# An antibody Fv against a Deinococcus cupin

The starting design was an antibody Fv whose heavy and light chains both rested on the target, a cupin type-2 domain-containing protein from Deinococcus. All structures and binding effects here came from computation, not experiment.

Target: MNPAEVPPHPSPPAPCHARRMTQAKTYKVSRDETQHGKDSEHHLIAGYNSSMRLWHNEEPSDTADKTPRSHEYETLGYVISGQVELTVDGQTLTLSAGDSYRVPKGAEHVFRVTETLTAVEVTTPATNK

Starting design: VH: QVQLQESGPGLVKPSETLSLTCTVSGFSSTYNYVHWVRQAPGKGLEWLGVIYYSGRTYYNTPFTSRLTISVDTSKNQFSLKLSSVTAADTAVYYCARVRSNAFAHWGQGTLVTVSS VL: EIVLTQSPDFQSVTPKEKVTITCRASQSTWGGVHWYQQKPDQSPKLLIKHTSHLASGIPSRFSGSGSGTDFTLTINSLEAEDAATYYCQQYYSYPRTFGQGTKLEIK

Predicted structure:
């Protein structure tokens, strides 16, 4: 772990969560301490330059909503189990257990879960705030 | 607005097959699926199973030999069949739709009584 | 299979009280739990998803917390319409399972 280069994601409006008061001194996030995002992602550990999140047992999508998203970060992901389609850069890729994937910063993309999915992702810069 | 409605006979004789349908309206997609949950009178909720639009099924362990869940995509209908029923299968049967991995929409439920 | 055990099974409560219901899992539910409210003769209603996120339209007096194996539903100032049975549900693995339920009645 290289603590030297957190992209400036200074942060603040510091909520009063004692276990999460200082990111610079956190070296482990226990599964008992993970925060959940509104879309069911688990916020895992974050470093100075990156953050990790988990999609855990995401059920298949029940809509045909294909509205592209884009983000101010790059995502690297790894499929632990299940299956998802990623549409990015005009390509649709089927991702299964053991596959890795990348969504570049700013790239419009769509994920469609097709079998209950568990996947871990790392973002650069850190995004868990 | 999405609506779920269970239907089927209110009374089934022991040893016969309980057969229910769940119709989903206000939503049209080949990606549609529902979970089935039941509740015996005065008891808690018991998950039964699901069929996903890929054809993959999951059944709760006690029901694997008696339960069949299926879908008719042309009618947007989901079916549950439970064979060899006994009085212990008397329950309200629900279908439920998932949003964000939670059962966000439930049908009104249909009571099935197993009695001679 | 993950067994969820709720406590208490039943509680008689007074309006304006703070009420706490617990849900303990037989093994870690890393993905957390959902909470449902069910009133007599009604379908269950999603109350809290992913341990701590209120479902749409749910009053802020409800809150959830916990992780791992231990989860809590809190009603911060009970109202009469909160008399119901409450269920936790795990979604970490198949089969999906529910707690046995906690019934709250108004004194």
């Amino acid at each position: 772990m290289n603590p030297a280069e957190v992209p400036p994601h200074p942060s603040p409006p510091a909520p009063c969560h004692a276990r999460r008061m200082t990111q610079a001194k956190t070296y482990k996030v226990s599964r008992d301490e993970t925060q959940h995002g509104k879309d069911s992602e688990h916020h895992l550990i974050a470093g100075y330059n990156s953050s990790m999140r988990l999609w855990h047992n995401e059920e298949p999508s029940d809509t045909a909503d294909k509205t592209p998203r884009s983000h101010e970060y790059e995502t690297l992901g790894y499929v632990i189990s299940g299956q998802v389609e990623l549409t990015v850069d005009g390509q649709t890729l089927t991702l299964s257990a053991g596959d890795s994937y990348r969504v570049p910063k700013g790239a419009e993309h769509v994920f469609r879960v097709t079998e209950t999915l568990t996947a871990v992702e790392v973002t650069t810069p850190a995004t868990n705030k | 607005q999405v609506q779920l409605q269970e239907s089927g006979p209110g009374l089934v004789k022991p040893s016969e097959t309980l057969s229910l349908t769940c119709t989903v309206s206000g939503f049209s997609s080949t990606y549609n699926y529902v979970h089935w949950v039941r509740q015996a009178p005065g008891k808690g909720l018991e998950w039964l199973g699901v069929i996903y639009y890929s054809g993959r099924t999951y059944y709760n362990t006690p029901f694997t030999s008696r339960l069949t869940i299926s879908v008719d995509t042309s009618k947007n209908q989901f079916s549950l069949k439970l064979s060899s029923v006994t009085a212990a299968d008397t329950a309200v049967y629900y279908c439920a739709r998932v949003r964000s991995n939670a059962f966000a929409h439930w049908g009104q439920g249909t009571l099935v009584t197993v009695s001679s | 299979e993950i067994v969820l055990t709720q406590s208490p099974d039943f509680q008689s409560v007074t309006p304006k009280e703070k009420v706490t219901i617990t849900c303990r899992a037989s093994q870690s539910t890393w993905g957390g739990v959902h909470w449902y409210q069910q009133k007599p003769d009604q379908s269950p209603k999603l109350l809290i998803k992913h341990t701590s996120h209120l479902a749409s339209g749910i009053p802020s007096r409800f809150s959830g917390s916990g992780s791992g194996t231990d989860f809590t539903l809190t009603i911060n100032s009970l109202e009469a319409e909160d008399a119901a049975t409450y269920y936790c549900q795990q979604y970490y693995s198949y089969p999906r399972t529910f707690g046995q339920g906690t019934k709250l009645e108004i004194k």

Binder residues are labelled heavy or light, and numbering is sequential along each chain. The heavy chain lay over the target's acidic E59–D62 loop. Heavy Y33, H35 and Y52 hydrogen-bonded to target E59, which also formed a salt bridge with light R96. Nearby, light W30 covered target R31, H42 and L54. Each variant was made from the best design so far, the incumbent.

## The acidic loop and the light W30 patch

Heavy Y33Q/Y53Q/R56N came with light W30E. The tyrosines had packed against target P60, the arginine had paired with target E115, and the tryptophan had covered target L54. Predicted affinity fell sharply. No reliable pose emerged, perhaps because so much aromatic surface was removed at once.

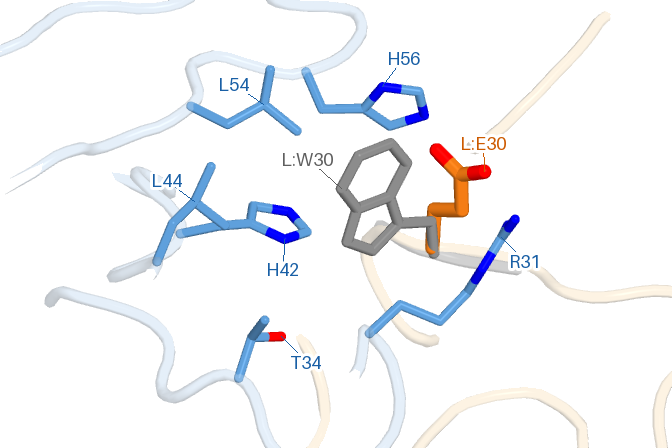
Light W30E, overlaid on the earlier pose near target R31, H42 and L54, with the old side chain gray, the new one orange and target residues blue. The close-ups each come from a single predicted structure, whose polar contacts are dashed; a bond that most other predictions lack is treated as absent in the text.

Heavy S54D/N101D replaced a serine that grazed target T114 and an asparagine that hydrogen-bonded to the backbone of target N57 and E59. This was a far poorer predicted binder. Its placement was uncertain, but added negative charge plausibly suited the acidic surface badly.

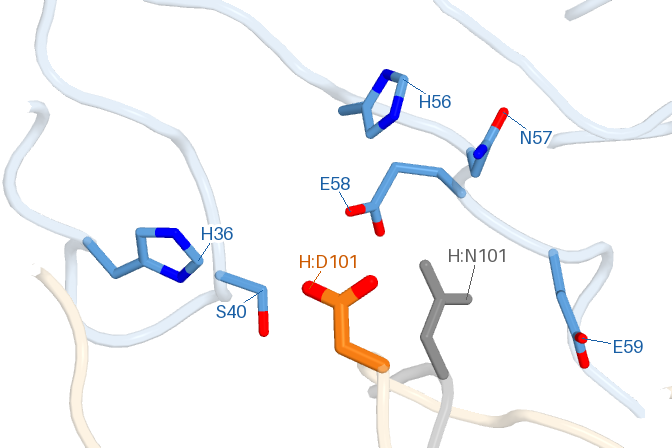
Heavy N101D beside target N57, E58 and E59.

Heavy Y33R and light W30M changed the rings that met target E59 and H42, respectively. The modelled interaction became much weaker. With no dependable pose, one can only infer that flexible side chains substituted poorly for the rings, even when one offered a complementary charge.

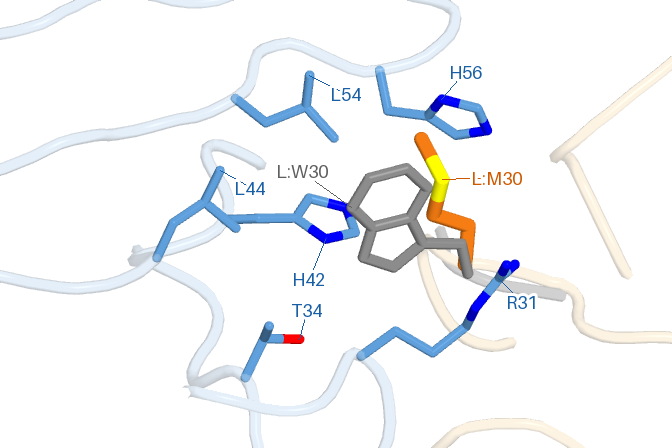
Light W30M, overlaid on the earlier pose near target R31, H42 and L54.

In heavy Y31H/Y52N, the first tyrosine had lain against target D62, T63, A64 and R112, and the second against target E59 and P60. The variant was far inferior by the score. It could not be placed reliably; the smaller side chains may have left the loop less well covered.

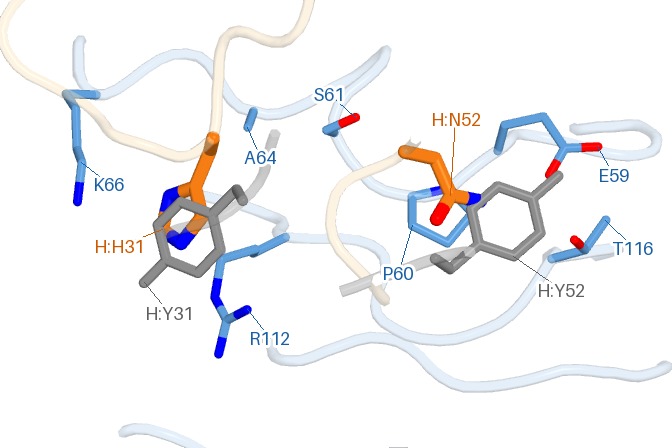
Heavy Y31H/Y52N with target E59, P60, A64 and R112.

Heavy Y53L/V98K removed a tyrosine hydrogen-bonded to the backbone of target S61 and V113, and a valine touching target E59. Predicted affinity dropped steeply, and the pose was unresolved. Lysine may have fitted badly into the crowded surroundings of target E59.

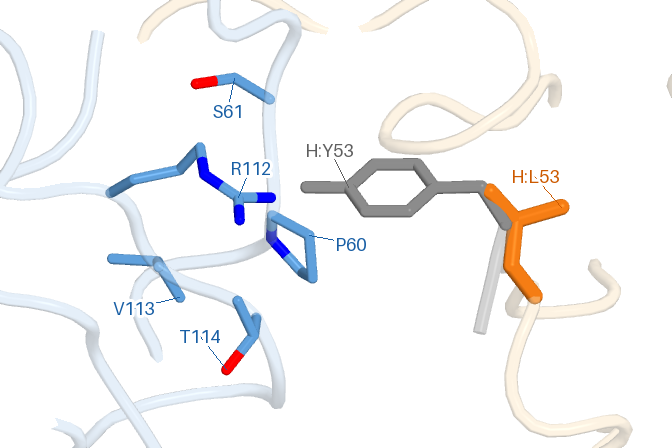
Heavy Y53L near target P60, S61 and V113.

Heavy Y33V/Y53A shortened two side chains that packed against target P60. The result was a poorer predicted binder. Heavy V33 still touched that proline, but heavy A53 had no steady contact. Heavy Y52 switched from target E59 to T116, while light Y94 gained a hydrogen bond to target E59. The rearrangement apparently fell short of replacing what was lost.

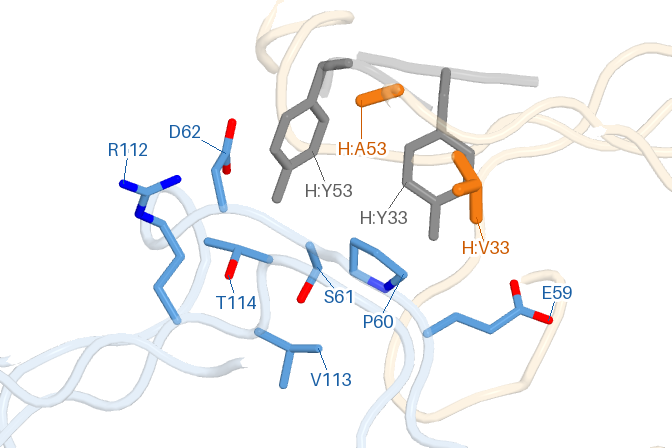
Heavy Y33V/Y53A around target E59, P60, S61 and V113.

Heavy Y33A/R97Y changed the tyrosine bonded to target E59 and the arginine salt-bridged to target D62. The modelled interaction weakened greatly. No trustworthy pose remained, possibly because both acidic residues lost a partner together.

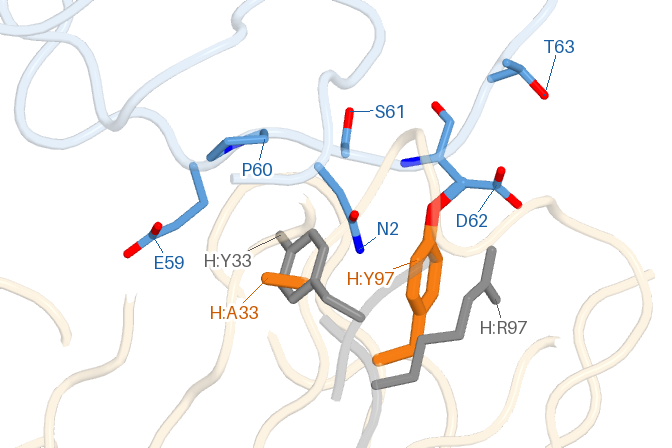
Heavy Y33A/R97Y with target E59, P60 and D62.

Heavy Y33D altered the same tyrosine, alongside light H53Y, whose histidine had bonded to the target H36 backbone and touched target K38. By the score, this variant was much inferior. Its contacts could not be established, though repulsion between the aspartate and target E59 is plausible.

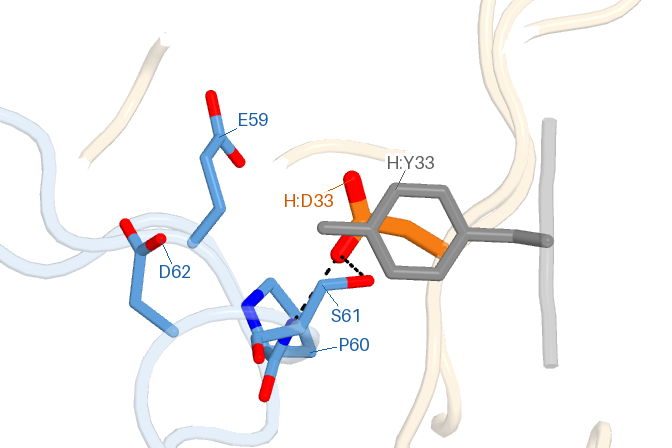
Heavy Y33D beside target E59, P60 and D62.

## The rim near target H36 and D39

Heavy S100H and light G32S changed a serine with no steady target contact and a glycine that only brushed target H36. Predicted affinity rose, and this variant replaced the starting design as the incumbent. Heavy H100 grazed target D39, and light S32 grazed target H36 and H42. Heavy N101 traded its hydrogen bond to the target N57 backbone for one to target E58, and light W30 gained one to the target R31 backbone. The benefit may have come through these neighbours, and neither mutation can be credited alone.

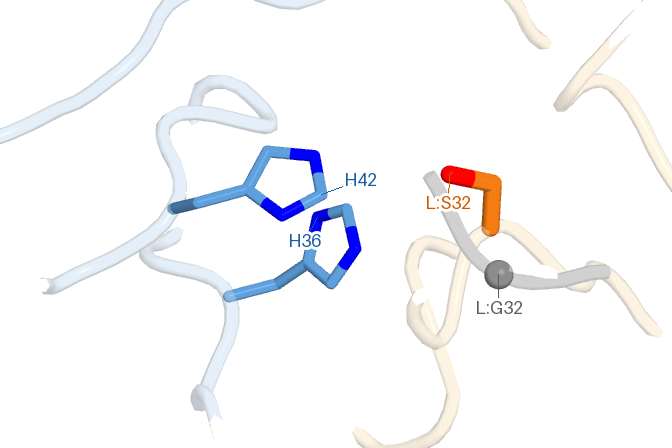
Light G32S with target H36 and H42.

## The residues around target E58, E59 and P60

Heavy Y52W enlarged the ring against target E59 and P60, while light S32G removed the serine brushing target H36 and H42. The variant was a much poorer predicted binder than the incumbent. No clear pose emerged, so the bulkier ring, the restored glycine or both could have been responsible.

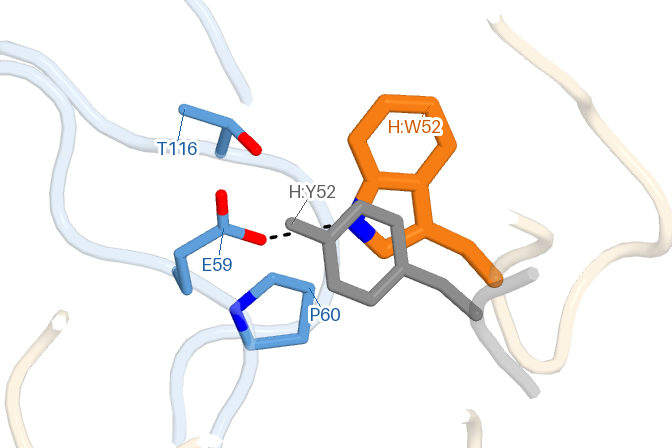
Heavy Y52W near target E59, P60 and T116.

Heavy Y52N shrank that same tyrosine, and light Y94W replaced one that barely reached target E59 and T116. Predicted affinity fell a long way. Light W94 packed against target E59, but heavy N52 made no steady contact, and heavy Y33 and Y53 lost their hydrogen bonds to the target backbone. These losses probably outweighed a new salt bridge from heavy R97 to target D65.

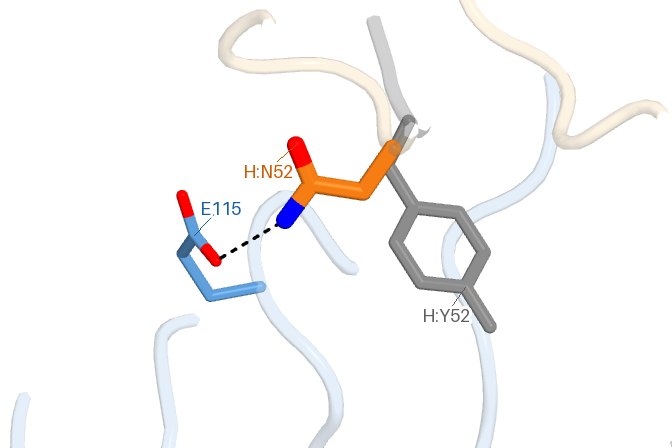
Heavy Y52N near target E115, with the earlier binder overlaid on the new pose.

Heavy Y52R/R97V replaced a hydrogen-bond partner of target E59 and the salt-bridge partner of target D62. The modelled interaction was about as strong as before, and the incumbent stayed. Neither new residue held a steady contact, but heavy N32 engaged target D62 and heavy Y31 packed against target T114. Those contacts may have compensated, suggesting that neither original residue was indispensable.

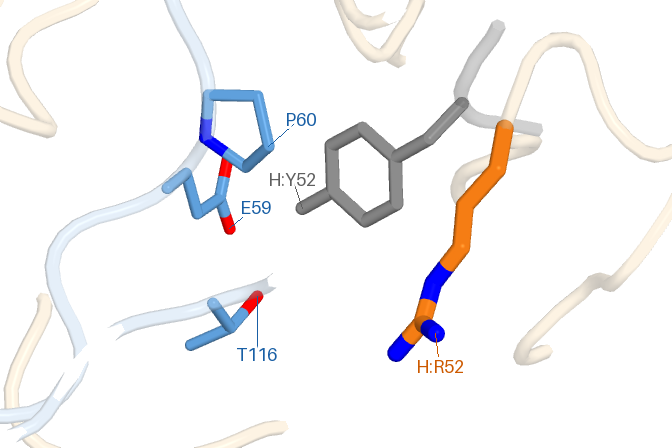
Heavy Y52R with target E59, P60 and T116.

Heavy Y33H/S54T changed the tyrosine bonded to target E59 and the P60 backbone, plus the serine skimming target T114. This variant was inferior by the score. Heavy H33 kept the bond to target E59 but packed against target S61 instead of P60, and heavy T54 remained marginal. Heavy R97 lost its salt bridge to target D62 and heavy Y53 its bond to the target S61 backbone, which may explain the decline.

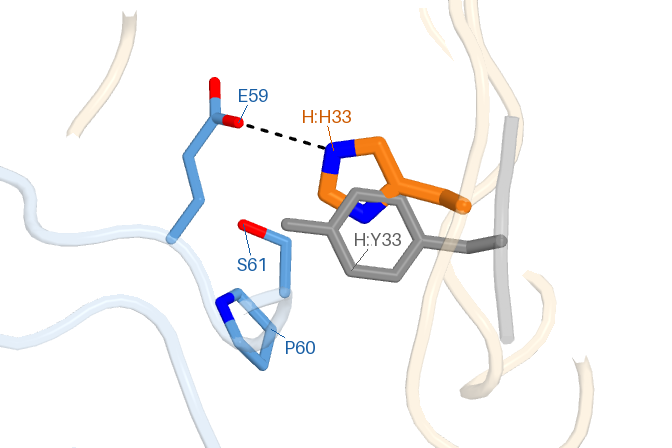
Heavy Y33H beside target E59, P60 and S61.

Heavy H100S removed the histidine grazing target D39, and light Y91K replaced a tyrosine hydrogen-bonded to target H36. Predicted affinity was essentially unchanged, so neither mutation was kept. Light K91 formed a salt bridge with target E58 and bonded to the target H56 backbone, while light W30 lost its bond to the target R31 backbone. Gains and losses seemingly cancelled.

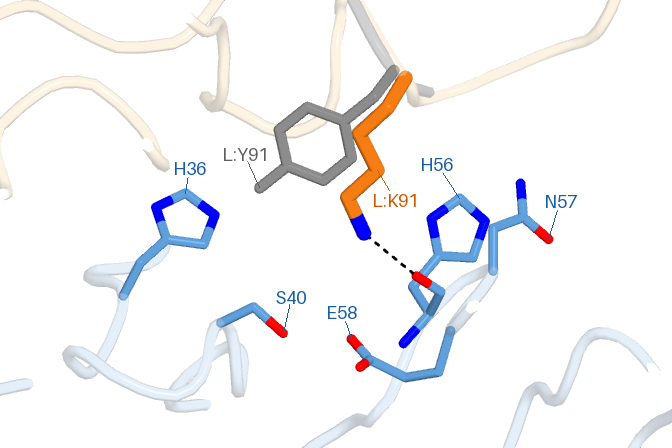
Light Y91K among target H36, H56 and E58.

## The heavy loops along target S61 to D65

Heavy Y53F/R99Y took the hydroxyl from a tyrosine that touched target P60 and bonded to the target S61 and V113 backbone, and replaced an arginine loosely touching target D62, A64 and D65. The variant was a better predicted binder and became the incumbent. Heavy F53 had no steady contact, heavy Y99 packed against target D65, and heavy H100 gained hydrogen bonds to target E58 and the D39 backbone. A better-seated heavy CDR3 loop may have outweighed the lost bonds.

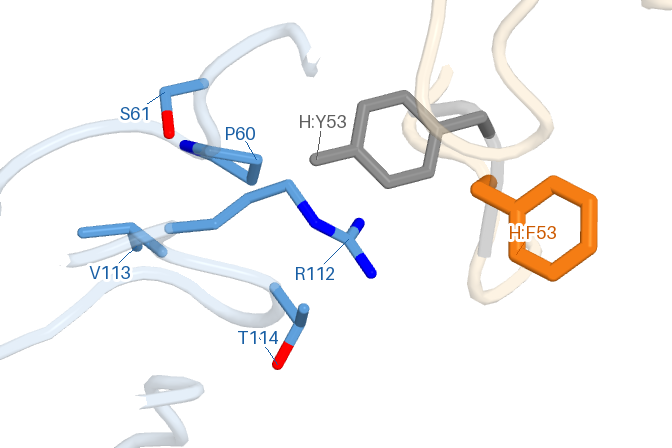
Heavy Y53F near target P60, S61 and V113.

Heavy N32F/Y33T/Y99N came with light Y91F. Heavy N32 had brushed target D62, heavy Y33 had held target E59 and P60, heavy Y99 had touched target D65, and light Y91 had rested on target H36. The modelled interaction grew stronger, and all four mutations were kept. Heavy F32 packed against target S61 and D62, heavy T33 hydrogen-bonded to target E59, and light F91 packed against that glutamate. Heavy N99 made only glancing contact, while the heavy Y31 backbone gained hydrogen bonds to the backbone of target S61 and D62. Every earlier variant that replaced heavy Y33 had fared worse, so threonine may have depended on its accompanying mutations, perhaps the new ring next door.

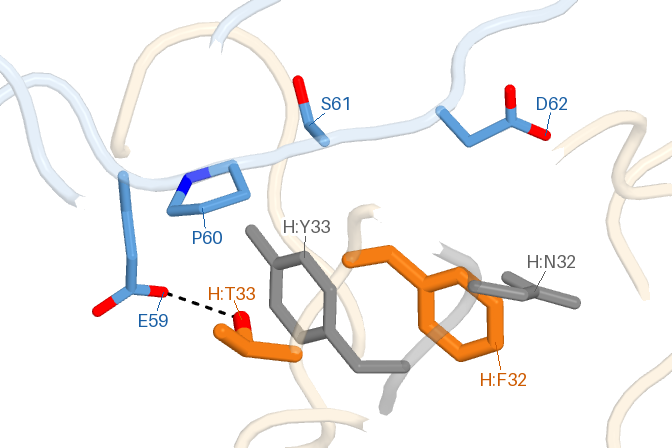
Heavy N32F/Y33T along target E59, P60, S61 and D62.

## The whole interface

That variant was the best overall, and a far better predicted binder than the start. It carried heavy N32F/Y33T/Y53F/R99N/S100H and light G32S/Y91F.

Final design: VH: QVQLQESGPGLVKPSETLSLTCTVSGFSSTYFTVHWVRQAPGKGLEWLGVIYFSGRTYYNTPFTSRLTISVDTSKNQFSLKLSSVTAADTAVYYCARVNHNAFAHWGQGTLVTVSS VL: EIVLTQSPDFQSVTPKEKVTITCRASQSTWGSVHWYQQKPDQSPKLLIKHTSHLASGIPSRFSGSGSGTDFTLTINSLEAEDAATYYCQQFYSYPRTFGQGTKLEIK

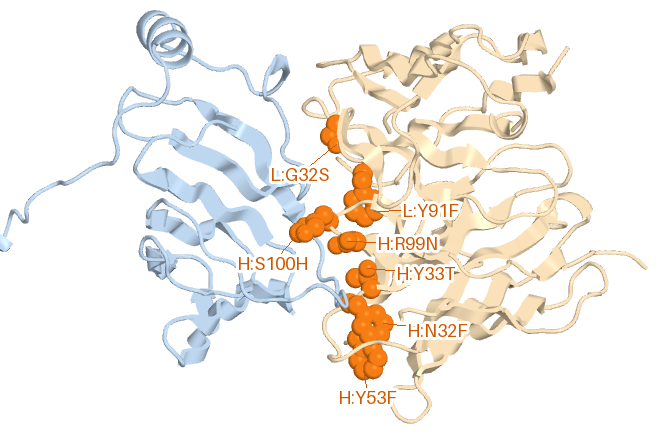
The final complex, with the target pale blue, the binder pale orange and side chains that differ from the start as orange spheres.

The predictions favored surrounding target E59 with hydrogen-bond donors at heavy 33 and 35, an arginine at light 96 and a ring at light 91. Along target P60 to D62, they favored aromatics at heavy 32 and 52, serines at heavy 28 and 29, and backbone pairing through heavy 31. Heavy H100 and N101 supplied polar contacts around target D39 and N57 to E59, and heavy R56 paired with target E115. On the adjoining patch, the favored design kept a large ring at light 30 against target R31, H42, L54 and H56, with light S32, H50 and H53 around target H36.

Because mutations always came in groups, these preferences describe combinations. The predictions argued against adding acidic residues near the acidic loop, stripping several contacting rings together, or assuming that positive charge alone would help. They favored giving up a contacting tyrosine only in designs where other residues formed new packing and hydrogen bonds to the target backbone.